# Interface changes in a minibinder against a Planctomycetaceae STAS domain-containing protein

The target is a STAS domain-containing protein from Planctomycetaceae.

Target sequence: MAPTKKPDILTQDGVTIVEFGPTFERISEDSIPAASEALIQAAGGENSKVVIDLSQTQFFGSSFIEALFRGWNKLKTRPDAAFVLCGLTDYCREVLEVTNLNRLWPTYPDRATAINALAKPT

Starting binder sequence: QKSTIEEILEFIDEKFKKLAKSPKAKKKLKEFKKKLKEKNFKGDNDLKKFIDFILEEYPVIKKANKEE

The predicted pose of the binder on its target:
């Protein structure tokens, strides 16, 4: 069995979750094609509400931020769209804060909180 | 939200202004503002370059504030 370094795409309560697993502890340039593909796929999927779970990620740089932005641009034109992050470490949170991107993408402490916030009863 | 770069830029000046407390840091902030204007970041294709620029410049101002 060949190992696959791809984010997992899950569905829970009408919300798409893009889970960056342990192989994405440091999101280096090698990981960007797989990350970008998953983010674009999630943004174009059935659910317009997407949670990006980075709870196992310790580091990312500008290339990953660009990948997030491309996914968000695809998603944001859809009705009731939401693009949120969860599980940020102190370093990753600081990166978003100093670049002001935390004003564009709401952040939550964990996946459960993010899903709960996005999964509204009608 | 119509423009990501415009939204980010709107608050960068205020954020860095609050960071630059010492005379040395305020001098670095002035240099930062000049560089930012010269870079002329406009569209979404400039996003990565803008992020790289911010991540490079933020520590310079932060360090200058501590060295006073």
């Amino acid at each position: 069995m060949a190992p696959t370094k791809k984010p997992d795409i899950l569905t829970q309560d009408g919300v798409t979750i893009v889970e960056f697993g342990p192989t994405f502890e440091r999101i280096s340039e090698d990981s960007i094609p797989a990350a970008s593909e998953a983010l674009i796929q999630a943004a174009g999927g059935e659910n317009s509400k997407v949670v990006i779970d980075l709870s196992q990620t310790q580091f990312f740089g500008s290339s990953f931020i660009e990948a997030l932005f491309r996914g968000w641009n695809k998603l944001k034109t859809r009705p009731d769209a939401a693009f949120v992050l969860c599980g940020l470490t102190d370093y990753c949170r600081e990166v978003l804060e100093v670049t002001n991107l935390n004003r564009l993408w709401p952040t939550y402490p964990d996946r459960a909180t993010a899903i709960n916030a996005l999964a509204k009863p009608t | 939200q119509k423009s990501t770069i415009e939204e980010i830029l709107e608050f960068i000046d205020e954020k860095f202004k609050k960071l630059a407390k010492s005379p040395k840091a305020k001098k670095k902030l002035k240099e930062f503002k000049k560089k930012l204007k010269e870079k002329n970041f406009k569209g979404d294709n400039d996003l990565k370059k803008f992020i790289d620029f911010i991540l490079e410049e933020y520590p310079v101002i932060k360090k200058a504030n501590k060295e006073e």

All structures and binding effects are computed rather than measured, and may be mistaken.

## The hydrophobic face of helices 1 and 3

Round 1. After T4N+L36I+K66A, the binder is predicted to hold the target more loosely than the starting design does. Of these binder residues, only T4 in helix 1 makes steady contact beforehand, resting against target F69, W72 and L104. The variant cannot be placed reliably on the target, so contacts do not explain the loss.

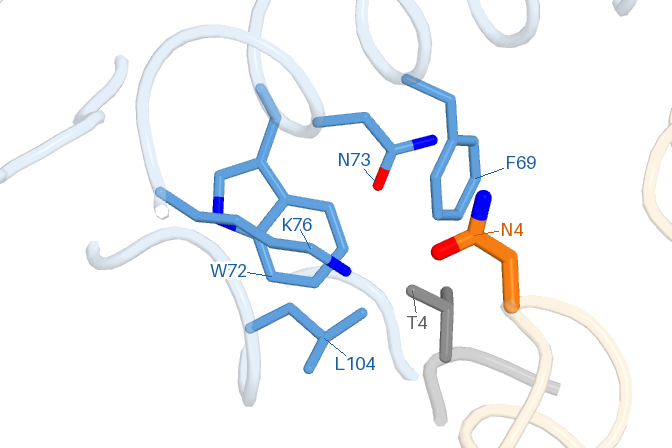
Binder change T4N near target F69, W72 and L104, with the old side chain gray, the new one orange and target residues blue. Here and below, any dashes link polar atoms that lie close in one sampled model; the text goes by what most predictions agree on, which may be fewer bonds.

Round 2. Predicted affinity following I8L+D44K+I54D falls sharply relative to the starting design. Binder I8 originally meets target L101 and L104, D44 meets target F69, and I54 covers target V98 and T99. No dependable complex emerges, but burying a charged aspartate in place of I54 is a plausible cost.

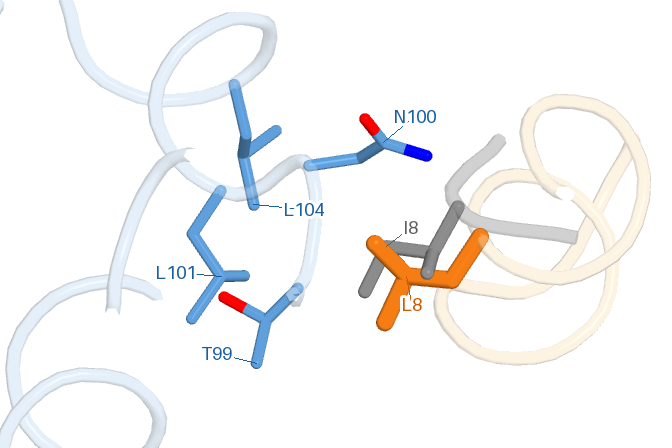
Binder change I8L beside target T99, N100, L101 and L104.

Round 3. The prediction for I51F+D52P+Y58Q is that binding is far down. In the starting design, binder I51 sits among target S62, I65 and T99, D52 hydrogen-bonds to target S62, and Y58 leans on target V98. The new arrangement is uncertain, though proline may disrupt helix 3 and phenylalanine may crowd its surroundings.

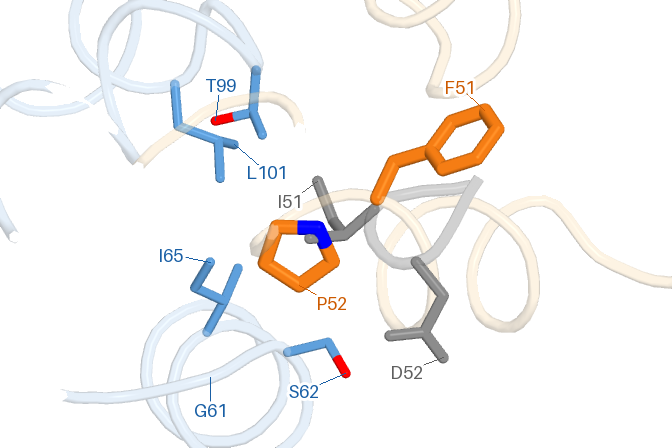
Binder changes I51F+D52P, superposed on the earlier design's pose, near target S62, I65 and T99.

Round 4. What Q1L+L47Y+F50G produces is much weaker modelled binding. Beforehand, binder L47 lies against target F69, F50 grazes target T99, and Q1 has no lasting contact. The variant's placement is unresolved. Tyrosine may be too bulky, while glycine could leave a cavity and destabilize helix 3.

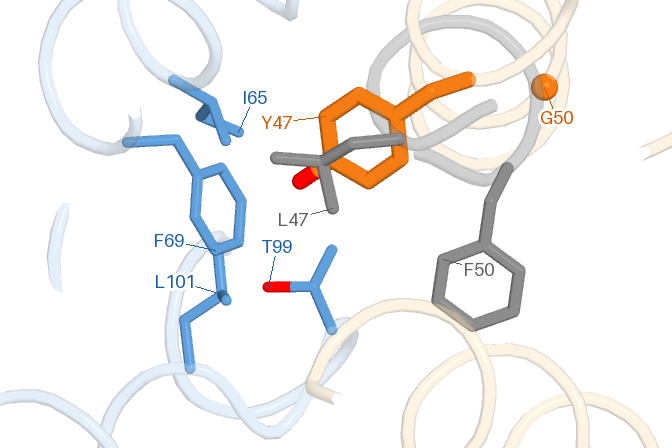
Binder changes L47Y+F50G with target I65, F69, T99 and L101.

Round 5. When T4L+F16M+I51H is applied, binding is expected to weaken greatly. The changes affect binder T4 beside target F69, F16 at the fringe of target V98, and I51 against target I65 and T99. Polar histidine may suit that last, largely nonpolar site poorly, although no trustworthy structure is available to show it.

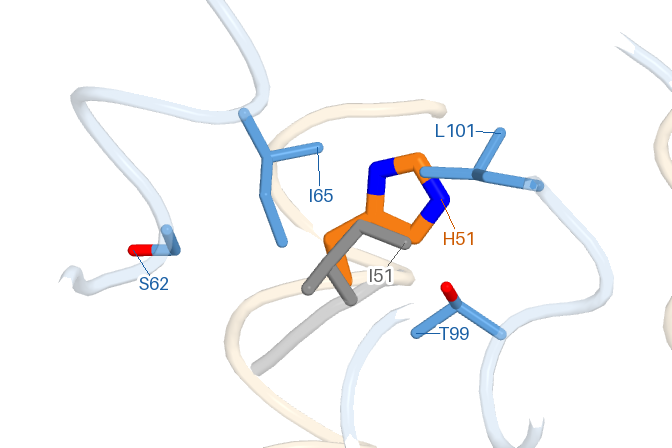
Binder change I51H among target S62, I65, T99 and L101.

Round 6. After L47W+D52S+K62Y, the binder's predicted hold is far looser than the starting design's. Its new contacts are uncertain. Tyrosine cannot reproduce the salt bridge from binder K62 to target E94, serine may not reach target S62 as D52 does, and tryptophan may overfill the space L47 occupies beside target F69.

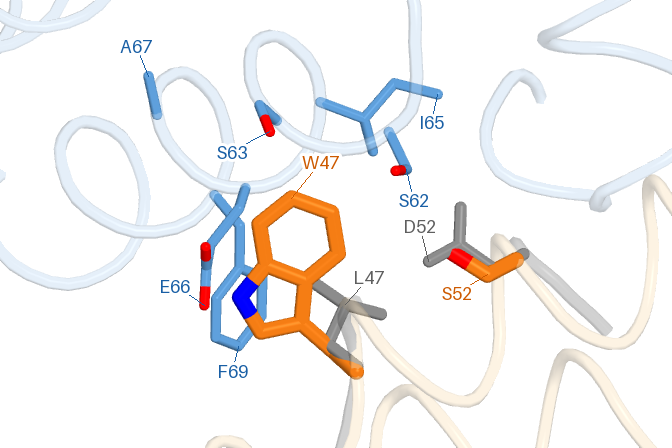
Binder changes L47W+D52S, superposed on the earlier design's pose, near target S62, E66 and F69.

Round 7. Computed affinity following I8K+I54V+L55R decreases steeply, and the starting design remains the best design so far. Binder I8 originally contacts target L101 and L104, while I54 and L55 both meet target T99. No reliable binding geometry results, possibly because two charges now occupy a face that meets mostly nonpolar surface.

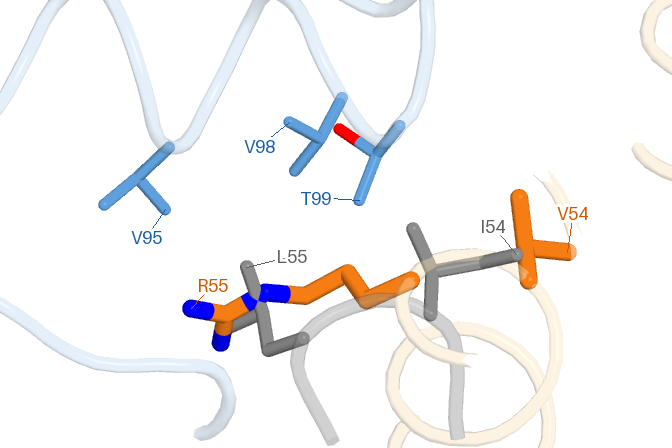
Binder changes I54V+L55R beside target V95, V98 and T99.

## The surfaces around target F69 and N100

Round 8. For Q1S+T4N+L47I, predicted binding is up, and the variant becomes the best design so far. Binder N4 keeps the contact with target F69 and trades threonine's nonpolar contacts with target W72 and L104 for hydrogen bonds to W72, N73 and K76. An amide, which both donates and accepts hydrogen bonds, appears suited to this polar edge.

Binder I47 still meets target F69, S1 has no lasting contact, and D44 switches from target F69 to a hydrogen bond with target N73. Because T4N also appears in the unfavorable round 1, its value may depend on the accompanying changes.

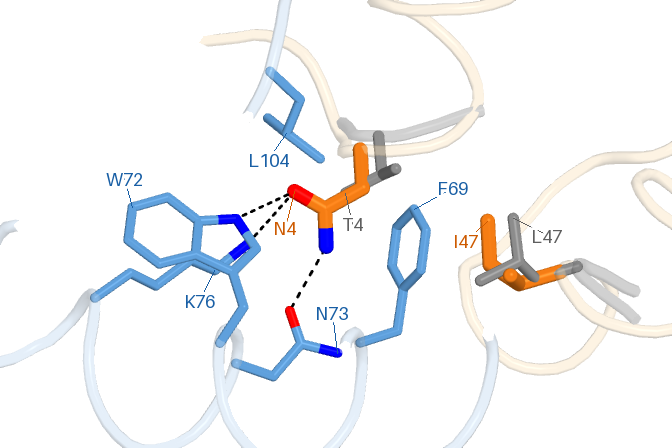
Binder changes T4N+L47I with target F69, W72, N73 and K76.

Round 9. L9I+F11L+F50L produces much tighter predicted binding than the round 8 design, and all three changes are carried forward. Binder F11 rests on target R103, whereas L11 lies against target N100 and forms a backbone hydrogen bond with it. Binder positions 9 and 50 have no steady target contact before or after.

Some contacts disappear: binder N4 with target W72, binder I8 with target L101, and binder K48 with target E66. Replacing two rings with smaller leucines may let the helices settle differently, but no single change can be credited.

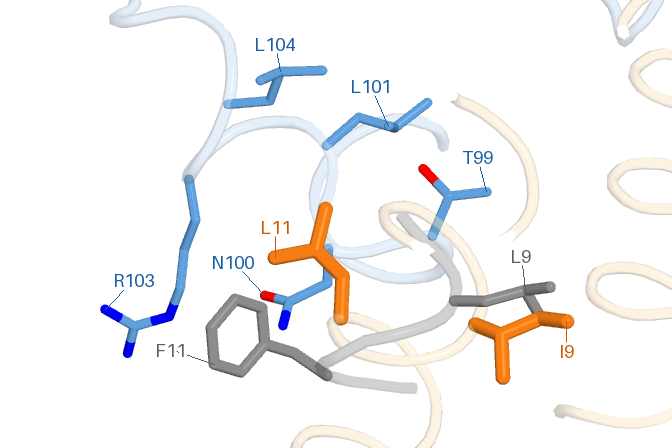
Binder changes L9I+F11L near target N100 and R103, with the old binder superposed on the new pose.

Round 10. With I12L+I47Y+D52Y applied, binding is expected to weaken markedly against the round 9 design. There, binder I12 meets target T99, I47 meets target E66 and F69, and D52 hydrogen-bonds to target S62. The variant has no well-defined placement, perhaps because two tyrosines on this face push helix 3 away.

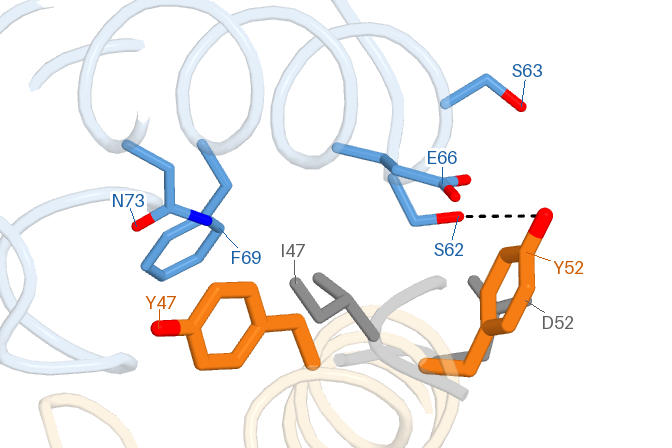
Binder changes I47Y+D52Y near target S62, E66 and F69.

Round 11. After N4H+I8L+L11K, the modelled binder holds on far more loosely than the best design so far. Binder H4 keeps the hydrogen bond to target K76 and touches target F69 and W72, but lacks the bond to target N73. Binder position 8 shifts from target F69 to N100 and L101. Binder K11 preserves the interactions with target N100 but brings its positive charge close to target R103, a likely source of repulsion.

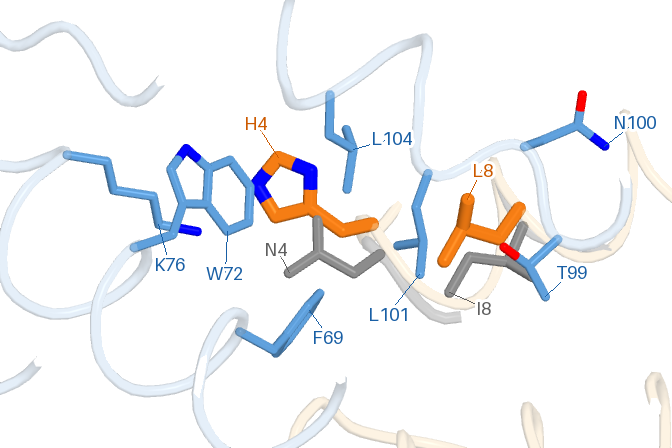
Binder changes N4H+I8L near target F69, K76, N100 and L101, with the old binder superposed on the new pose.

## The polar rim and its hydrophobic neighbors

Round 12. Predicted affinity following N4W+D44E+K48H drops far below that of the best design so far. New interactions do form: binder E44 makes a salt bridge with target R70, binder N45 hydrogen-bonds to the same arginine, and binder H48 bonds to target E66. Binder W4, however, only brushes target N73, giving up asparagine's hydrogen bonds and its contact with target F69. Those losses may outweigh added polar contacts that must compete with water.

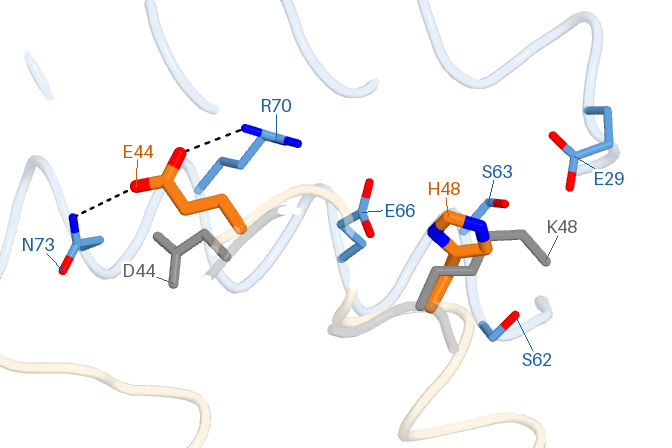
Binder changes D44E+K48H with target S62, E66, R70 and N73.

Round 13. The call for E7P+I12M+N45H is that computed binding is sharply down. Binder M12 meets target T99 as isoleucine does, while P7 and H45 lose only marginal contacts with target L104 and E66, respectively. These and the few shifts elsewhere hardly explain the size of the loss. Proline within helix 1 is a possible cause, since it cannot donate a backbone hydrogen bond.

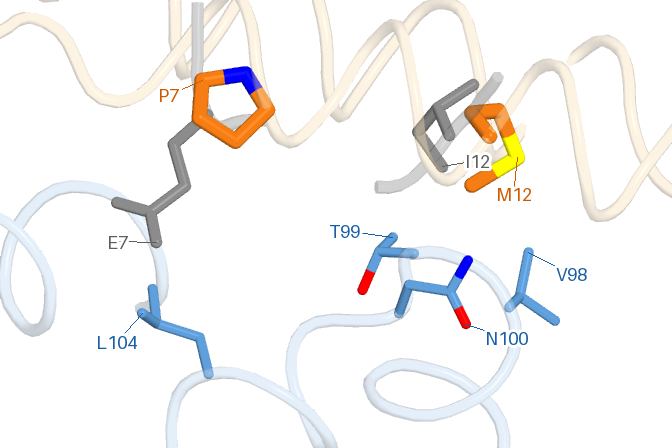
Binder changes E7P+I12M near target T99, N100 and L104.

Round 14. What L11H+I51L+D52Q produces is far weaker predicted binding. Binder H11 still touches target N100 but loses the backbone hydrogen bond. Binder L51 retains target I65 and T99 but leaves S62, and binder Q52 only skims that serine instead of bonding to it. Binder N4 also loses its bond to target K76, suggesting that both helices sit less well.

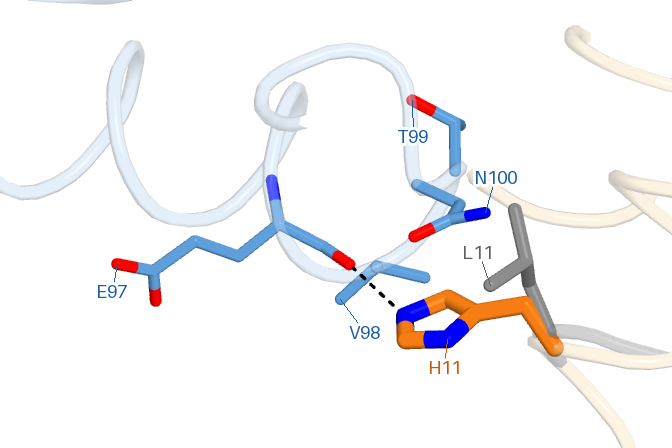
Binder change L11H beside target E97, V98, T99 and N100, with the old binder superposed on the new pose.

Round 15. When N4H+L55K+Y58F is applied, binding is expected to weaken substantially. In the best design so far, binder N4 bonds to target N73 and K76, L55 covers target V98 and T99, and Y58 adjoins target V98. The new contacts cannot be assigned with confidence, but a lysine against this mostly nonpolar patch is a plausible liability.

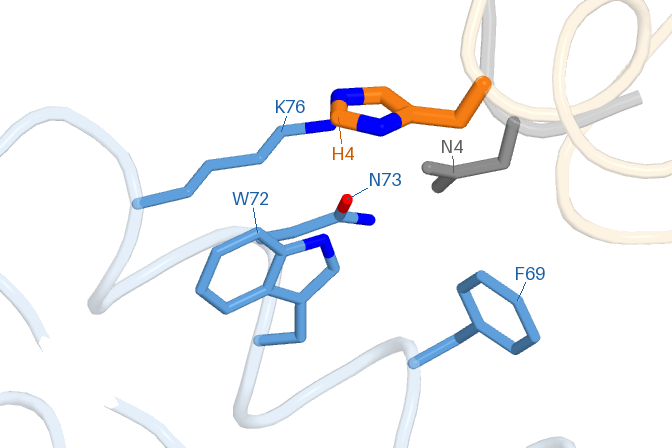
Binder change N4H, superposed on the earlier design's pose, near target F69, W72, N73 and K76.

Round 16. After E7Y+I47W+Y58F, the binder is predicted to hold the target much more loosely than the best design so far. Binder Y7 makes fuller contact with target L104, and F58 stays against target V98. Binder W47 keeps target F69 but loses E66, while binder N4 moves from target F69 to W72. The large indole may disturb the fit around that phenylalanine.

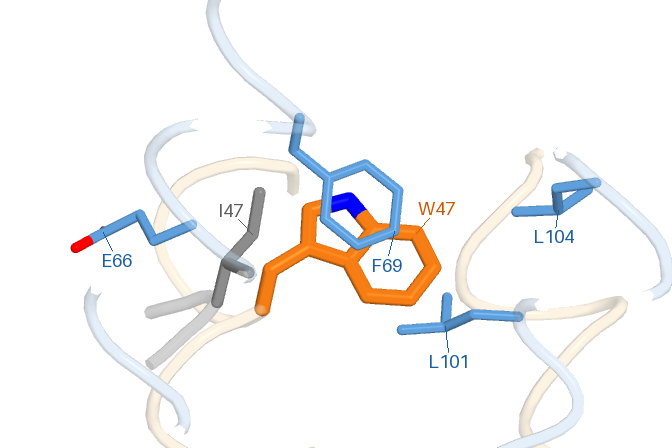
Binder change I47W with target E66, F69, L101 and L104.

## The interface as a whole

The best design overall comes from round 9. It carries Q1S+T4N+L9I+F11L+L47I+F50L, has a confidently modelled interface, and is predicted to bind far more tightly than the starting design.

Final binder sequence: SKSNIEEIIELIDEKFKKLAKSPKAKKKLKEFKKKLKEKNFKGDNDIKKLIDFILEEYPVIKKANKEE

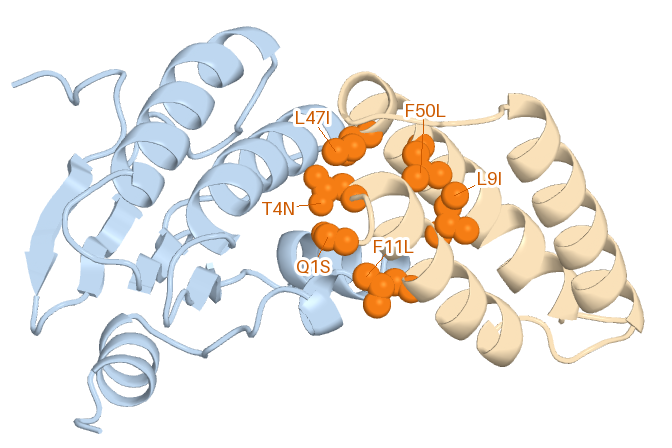
The whole final complex, with the target pale blue, the binder pale orange and side chains that differ from the start as orange spheres.

The predictions favor a mainly aliphatic binder face, although every round combines changes and individual preferences remain inferences. Binder I8 and I47 meet target F69, binder I51 meets target I65 and T99, and binder L11 meets target N100. Binder I12, I54, L55 and the aromatic Y58 together cover target V98 and T99. Shape appears to matter as well as hydrophobicity, since isoleucine-to-leucine changes at binder positions 8, 12 and 51 occur only in disfavored variants.

Around this face, the predictions favor polar side chains with hydrogen-bond partners: binder N4 with target N73 and K76, binder D44 with target N73, binder K48 and D52 with target S62, and binder K15 with the backbone of target E97.

They disfavor binders with charges at positions 8, 11, 54 or 55, rings at 4, 47 or 51, replacements of D52, or proline or glycine introduced into the contacting helices.